# Editing a minibinder against an Fe2+/Zn2+ uptake regulation protein

The target is a Lachnospiraceae Fe2+/Zn2+ uptake regulation protein, possibly one domain of it. All structures and outcomes here are computed, not measured.

Target: MCSNEVVIEKLRSHGLRITNQRRILIDIILEHDCASCKEIYYLASKKDPSIGIATVYRMMRTLEEYGIITRNSMYQVEL

Starting 68-residue binder: PDSPNSPEIEARLNAAHREVEAAGSAEEARRIARRSLRRIRKLVRSEGDERMVLEHQNELREMIREAQ

Modelled complex:
């Protein structure tokens, strides 16, 4: 199982439904070290223009709350 | 954490961002942002909601400043 699928399964175990938009966001967030919410938004909107900036913000906050990322100045994936 | 209103706040912030981005002048953008944020603040029920609104309020202000 790849690292993205491990993160997805962790989120599912906490009750989060993994929609196509959320999968797009998770993939981009994990691929782009130190990216800001605005940068993630621009990358995600190229893949699905219906993804909004506040949607990105909430996903990043969720990942931070579960310890999957560390926000802002030292972005990294943690367990 | 989320509140019952968080999904609606998210949707309205997304719409406000798009409307400000598409505005034809800084004055129009400012008017849209003020009206939208006033309505959105009535929906805030949690600290998570407040942080979400504040973050996007700051982003909207920067967009308008750059348009001047």
């Amino acid at each position: 199982m790849c690292s993205n699928e491990v993160v997805i399964e962790k989120l599912r175990s906490h009750g989060l439904r993994i929609t196509n938009q959320r999968r797009i966001l998770i993939d981009i967030i994990l691929e782009h070290d130190c990216a800001s919410c605005k940068e993630i938004y621009y990358l995600a909107s190229k893949k699905d223009p219906s993804i909004g900036i506040a949607t990105v913000y909430r996903m990043m906050r969720t990942l931070e709350e579960y310890g999957i990322i560390t926000r802002n100045s030292m972005y990294q994936v943690e367990l | 954490p989320d509140s019952p209103n968080s999904p609606e706040i998210e949707a309205r912030l997304n719409a406000a961002h798009r409307e400000v981005e598409a505005a034809g002048s800084a004055e129009e953008a400012r008017r849209i942002a003020r009206r939208s944020l006033r309505r959105i603040r009535k929906l805030v029920r949690s600290e998570g909601d407040e942080r979400m609104v504040l973050e996007h309020q700051n982003e909207l202000r920067e967009m308008i400043r750059e348009a001047q």

The binder docks through helices 1 and 3. On helix 1, E10, L13, N14 and H17 cover target G52 to T55. On helix 3, M52, E55 and H56 lie against target Y57. Salt bridges join binder D2 and E10 to target R58, and binder E59 to target K38.

Each mutant derives from the template, the best design so far. Edits carry forward only when their mutant replaces it.

## 1. H17V and R51W

Binder H17 rests on target Y41 and I53, while R51, on helix 3, sits near the like-charged target R61. Relative to the template, the edits greatly weaken the predicted association. No reliable pose emerges, so losing histidine's packing and adding tryptophan's bulk both remain possible causes.

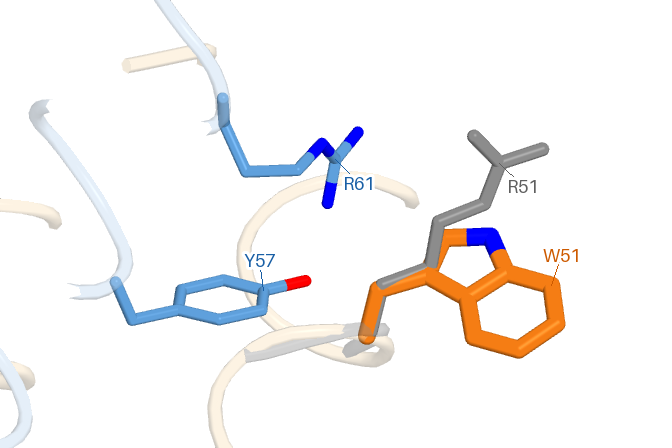
R51W overlaid on the template's pose near target Y57 and R61, with the old side chain gray, the new orange and target residues blue. The close-ups each come from a single predicted structure, whose polar contacts are dashed; only those that persist from model to model count as bonds in the text.

## 2. P1S and D2E

In the binder's opening loop, P1 has no lasting contact and D2 pairs with target R58. With these edits, binding should strengthen, and the mutant becomes the template. S1 stays free and E2 keeps the salt bridge. Glutamate's longer reach may help, though neither edit is isolated.

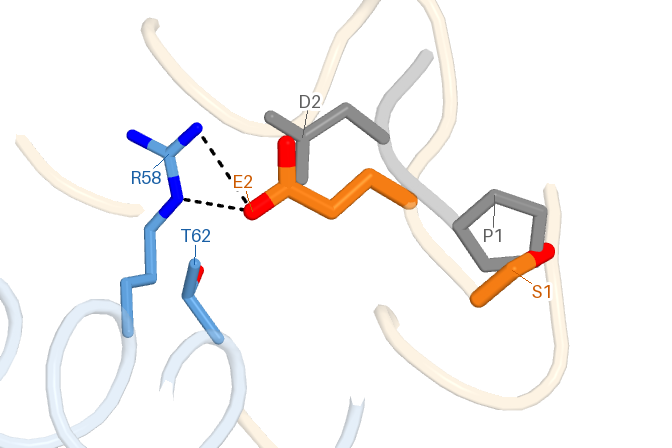
D2E and P1S, with target R58 and T62.

## 3. P7D and A29M

Binder P7, on helix 1, grazes target R58; A29, on helix 2, has no target partner. In silico, affinity improves, and both edits carry forward. D7 adds a salt bridge to target R58 while M29 remains unengaged. The new charge pair plausibly outweighs some packing lost by binder E10, M52 and H56.

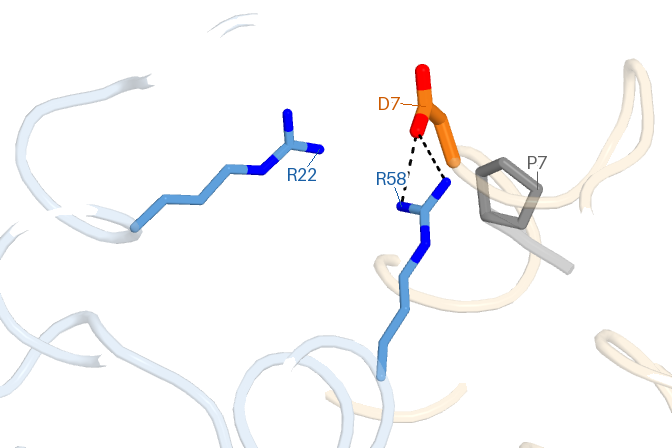
P7D, with target R22 and R58.

## 4. E2L and N14S

Binder E2 pairs with target R58. Binder N14 nestles against target G52 and A54, hydrogen-bonding to T55 and the backbone of I53 and A54. The modelled association is far weaker than the template's. Docking is uncertain, perhaps because two polar attachments change together.

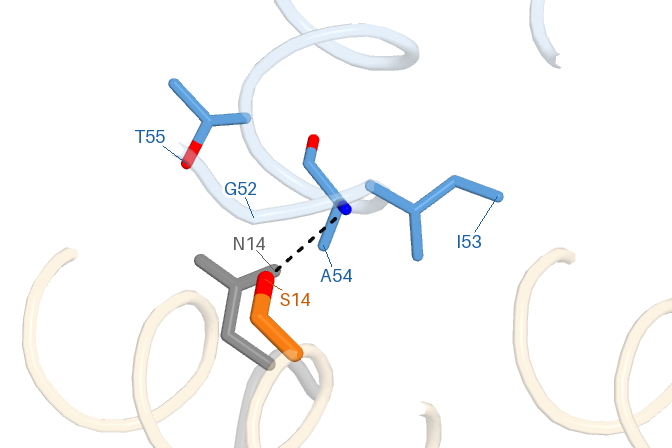
N14S, with target G52 to T55.

## 5. N14G and M52D

Binder N14 hydrogen-bonds to target I53 through T55, and binder M52 leans on target R58. Once both are replaced, binding should weaken sharply. The model finds no convincing placement. Glycine cannot supply side-chain hydrogen bonds and aspartate lacks methionine's nonpolar reach; either could matter.

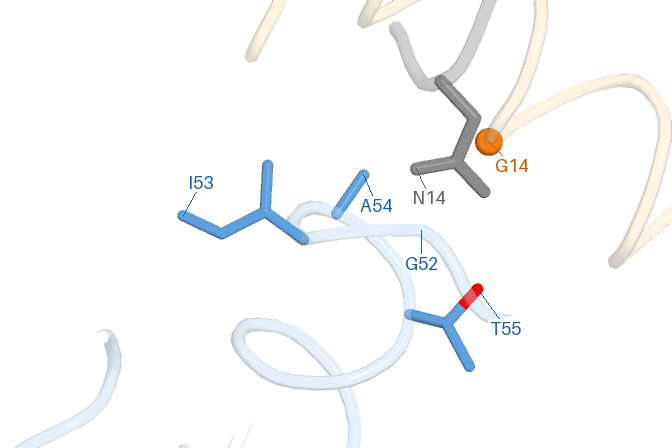
N14G, with target G52 to T55.

## 6. H17N and N58G

Binder H17 contacts target Y41 and I53; N58, on helix 3, brushes target Q76. Computed affinity declines. N17 only skims target I53, G58 disengages, and binder R18 loses its hydrogen bond to target S50. Asparagine probably covers this hydrophobic patch less well, and glycine may loosen the helix.

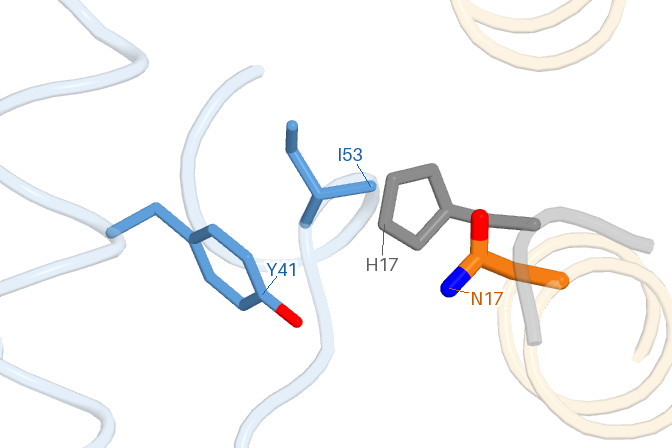
H17N, with target Y41 and I53.

## 7. L13D and R61E

Binder L13 sits on target A54, and the binder's own R61, on helix 3, just reaches target L79. Against the template, predicted association falls steeply. No dependable pose results. Burying a charge against alanine's methyl group is a plausible cost.

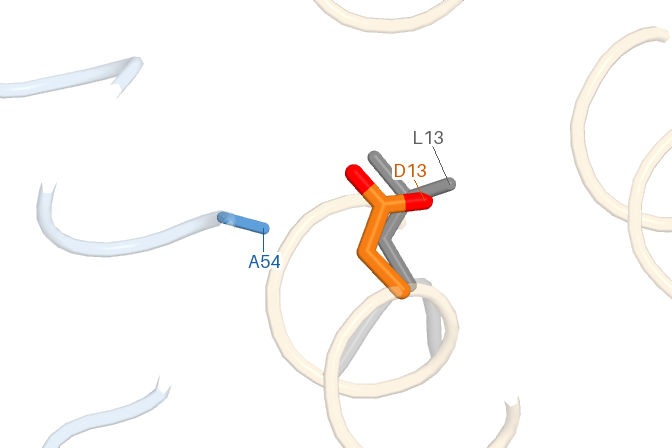
L13D overlaid on the template's pose, with target A54.

## 8. N14S and L54K

Binder N14 engages target G52 to T55, whereas L54, on helix 3, makes no persistent contact. With these edits, binding should weaken greatly. S14 keeps the backbone hydrogen bonds but loses the bond to target T55 and the packing against A54. K54 finds no partner. Serine may be too short, though lysine could also disturb the binder's fold.

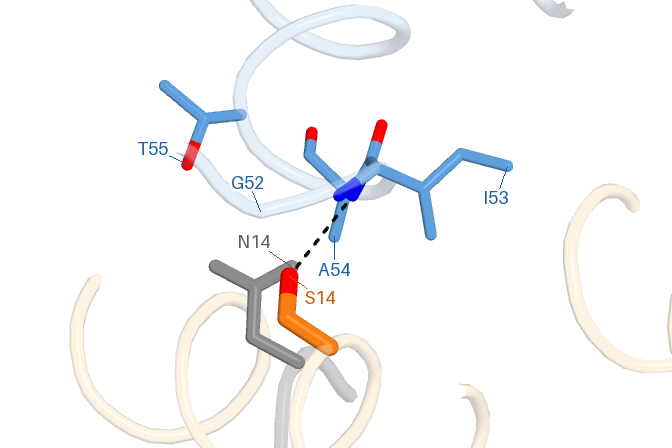
N14S, with target G52 to T55.

## 9. E2R and E10Y

Both binder glutamates pair with target R58; E10 also lies against target A54 and T55, hydrogen-bonding to the latter. In silico, affinity drops far below the template's. The placement is unresolved. Removing two acids and adding a positive charge likely spoils the attraction to target R58.

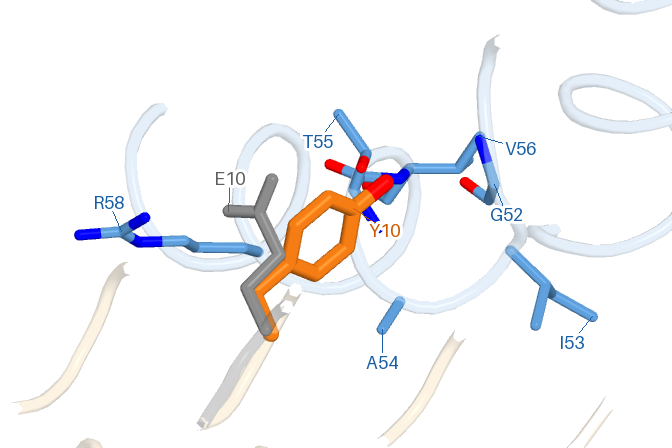
E10Y overlaid on the template's pose, with target A54, T55 and R58.

## 10. H17L and E59I

Binder H17 touches target Y41 and I53, and binder E59 touches target K38, I53 and Y57. The edits leave the predicted association much weaker. With no trustworthy pose, the cause is unclear, but hydrophobicity alone seems insufficient for this pair.

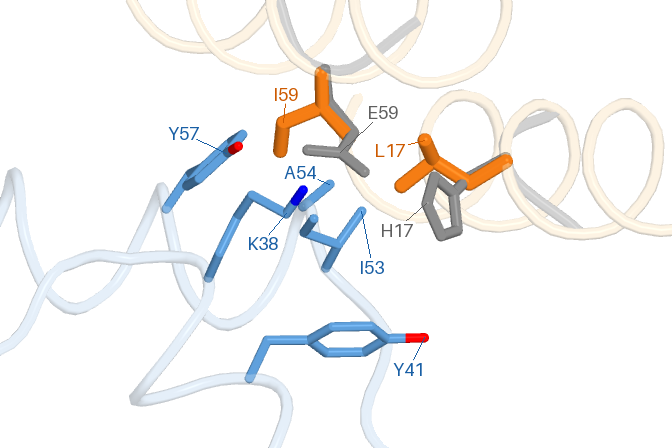
E59I and H17L overlaid on the template's pose, with target K38, Y41, I53 and Y57.

## 11. S6Q and N14Q

On helix 1, S6 grazes target R58 and N14 bonds to target I53 through T55. When both become glutamine, binding should weaken severely. The model cannot place the binder reliably. An extra methylene at position 14 may push the amide out of register.

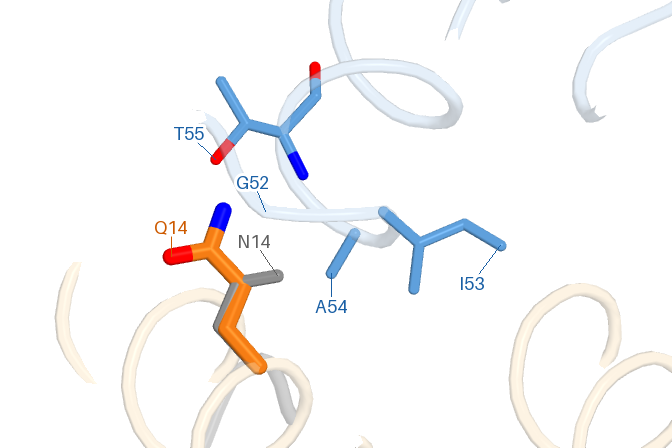
N14Q overlaid on the template's pose, with target G52 to T55.

## 12. E55M and E62L

On helix 3, E55 lies against target Y57 and E62 forms a salt bridge with target K38. Computed affinity falls below the template's. M55 spans target Y57, R61 and R71, but L62 merely brushes target S36. Binder E2 and D7 also lose target R58, and binder E10 its hydrogen bond to target T55. These polar losses may outweigh contacts gained here and elsewhere.

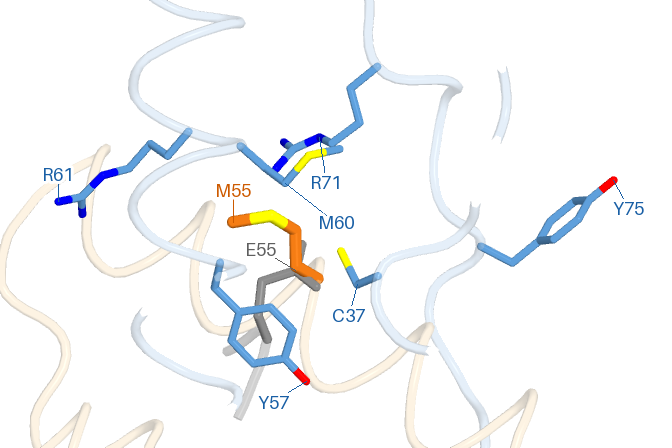
E55M, with target Y57, R61 and R71.

## 13. S1E and E55G

Binder S1 lightly touches target E65, and binder E55 rests on target Y57. Relative to the template, the modelled association weakens. E1 brings a like charge near target E65, while G55 hardly reaches the tyrosine. Repulsion, lost packing and a more flexible helix could each contribute.

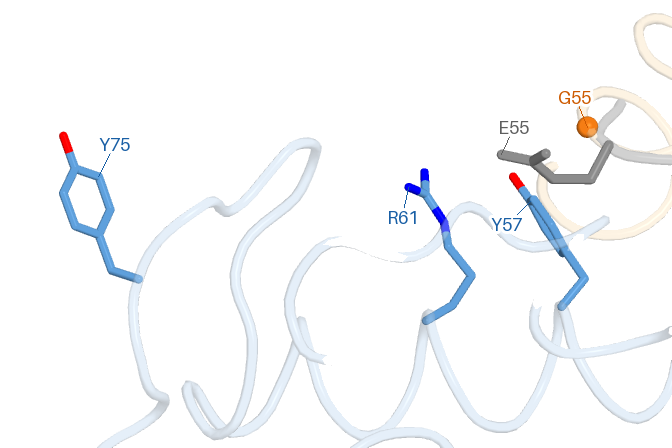
E55G, with target Y57, R61 and Y75.

## 14. S1N and R18L

Binder S1 skims target E65; R18, on helix 1, hydrogen-bonds to the backbone of target S50. With both edits applied, binding should weaken. N1 keeps the glancing contact, but L18 disengages and neighbouring H17 loses target Y41. Arginine's bond may steady this edge of the interface.

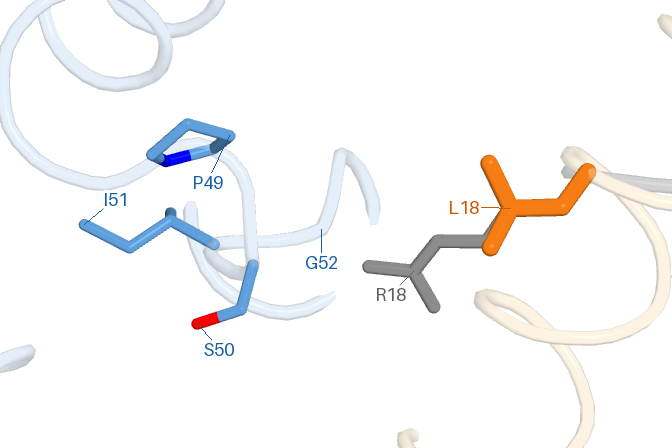
R18L, with target P49 to G52.

## 15. E10R and N58D

Binder E10 engages target A54, T55 and R58, while binder N58 grazes target Q76. In silico, affinity declines steeply. No credible pose remains. Charge reversal beside target R58 is the likelier cause, consistent with the earlier mutant that also removes the acid at position 10.

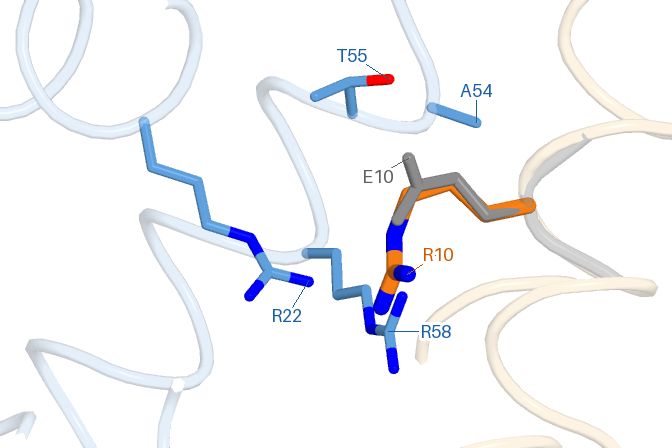
E10R overlaid on the template's pose, with target R22, A54, T55 and R58.

## 16. N14D and R61Q

Binder N14 fits against target G52 to T55, and binder R61 brushes target L79. The predicted association is far weaker than the template's. D14 retains asparagine's contacts and Q61 loses only a marginal one, so contacts do not explain the drop. Stripping water from a charged aspartate may be costly.

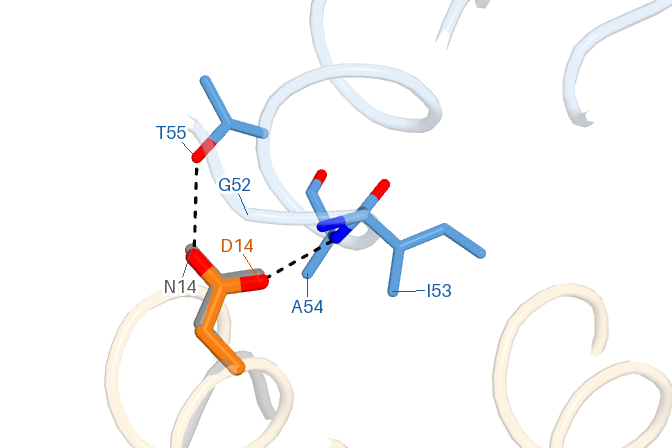
N14D, with target G52 to T55.

## 17. E50Y and E55F

On helix 3, E50 has no regular target partner and E55 leans on target Y57. With these edits, binding should strengthen, and the mutant becomes the template. F55 lies against target C37 and Y57, while Y50 stays free. Binder M52, H56 and E10 regain packing on target Y57, A54 and R58 respectively, though binder E59 loses target I53. The phenyl ring probably seats helix 3 better, but Y50 may contribute indirectly.

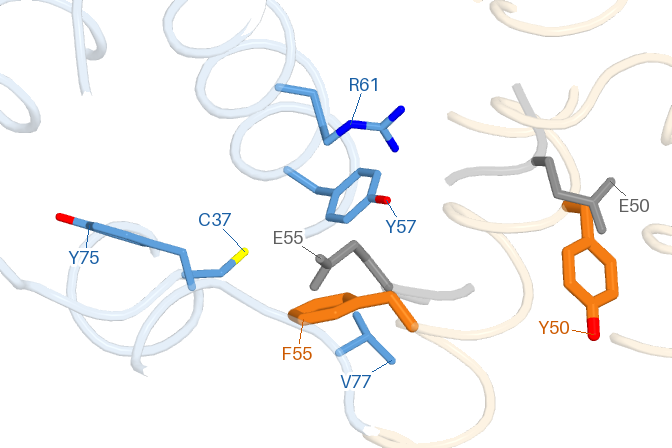
E55F and E50Y, with target C37, Y57, R61 and Y75.

## The final design and what the target wants

The best design carries P1S, D2E, P7D, A29M, E50Y and E55F. It is predicted to bind far better than the start, with a confidently modelled interface.

Final binder: SESPNSDEIEARLNAAHREVEAAGSAEEMRRIARRSLRRIRKLVRSEGDYRMVLFHQNELREMIREAQ

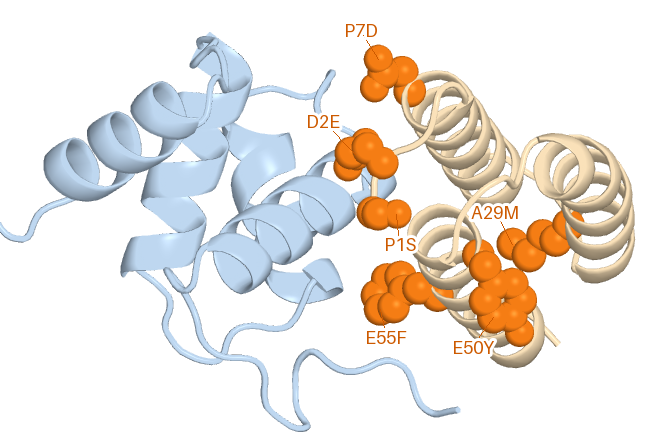
The final complex, with the target pale blue, the binder pale orange and side chains that differ from the start as orange spheres.

Because every mutant pairs two edits, preferences at single positions are inferences. The predictions favor acids at binder positions 2, 7 and 10 around target R58, and asparagine at 14 to hydrogen-bond with target I53 through T55. Every mutant with a smaller, longer or charged residue at 14 fares far worse. Nearby, they favor nonpolar L13 on target A54, the H17 ring on target Y41 and I53, and R18 donating a hydrogen bond to the backbone of target S50.

On binder helix 3, the predictions favor an aromatic ring at 55 against target C37 and Y57, supported by M52 and H56, with acids kept near target K38. They disfavor charge at binder position 13, glycine in the interface helices, new like charges near target R58 or E65, and trading salt bridges for hydrophobic side chains.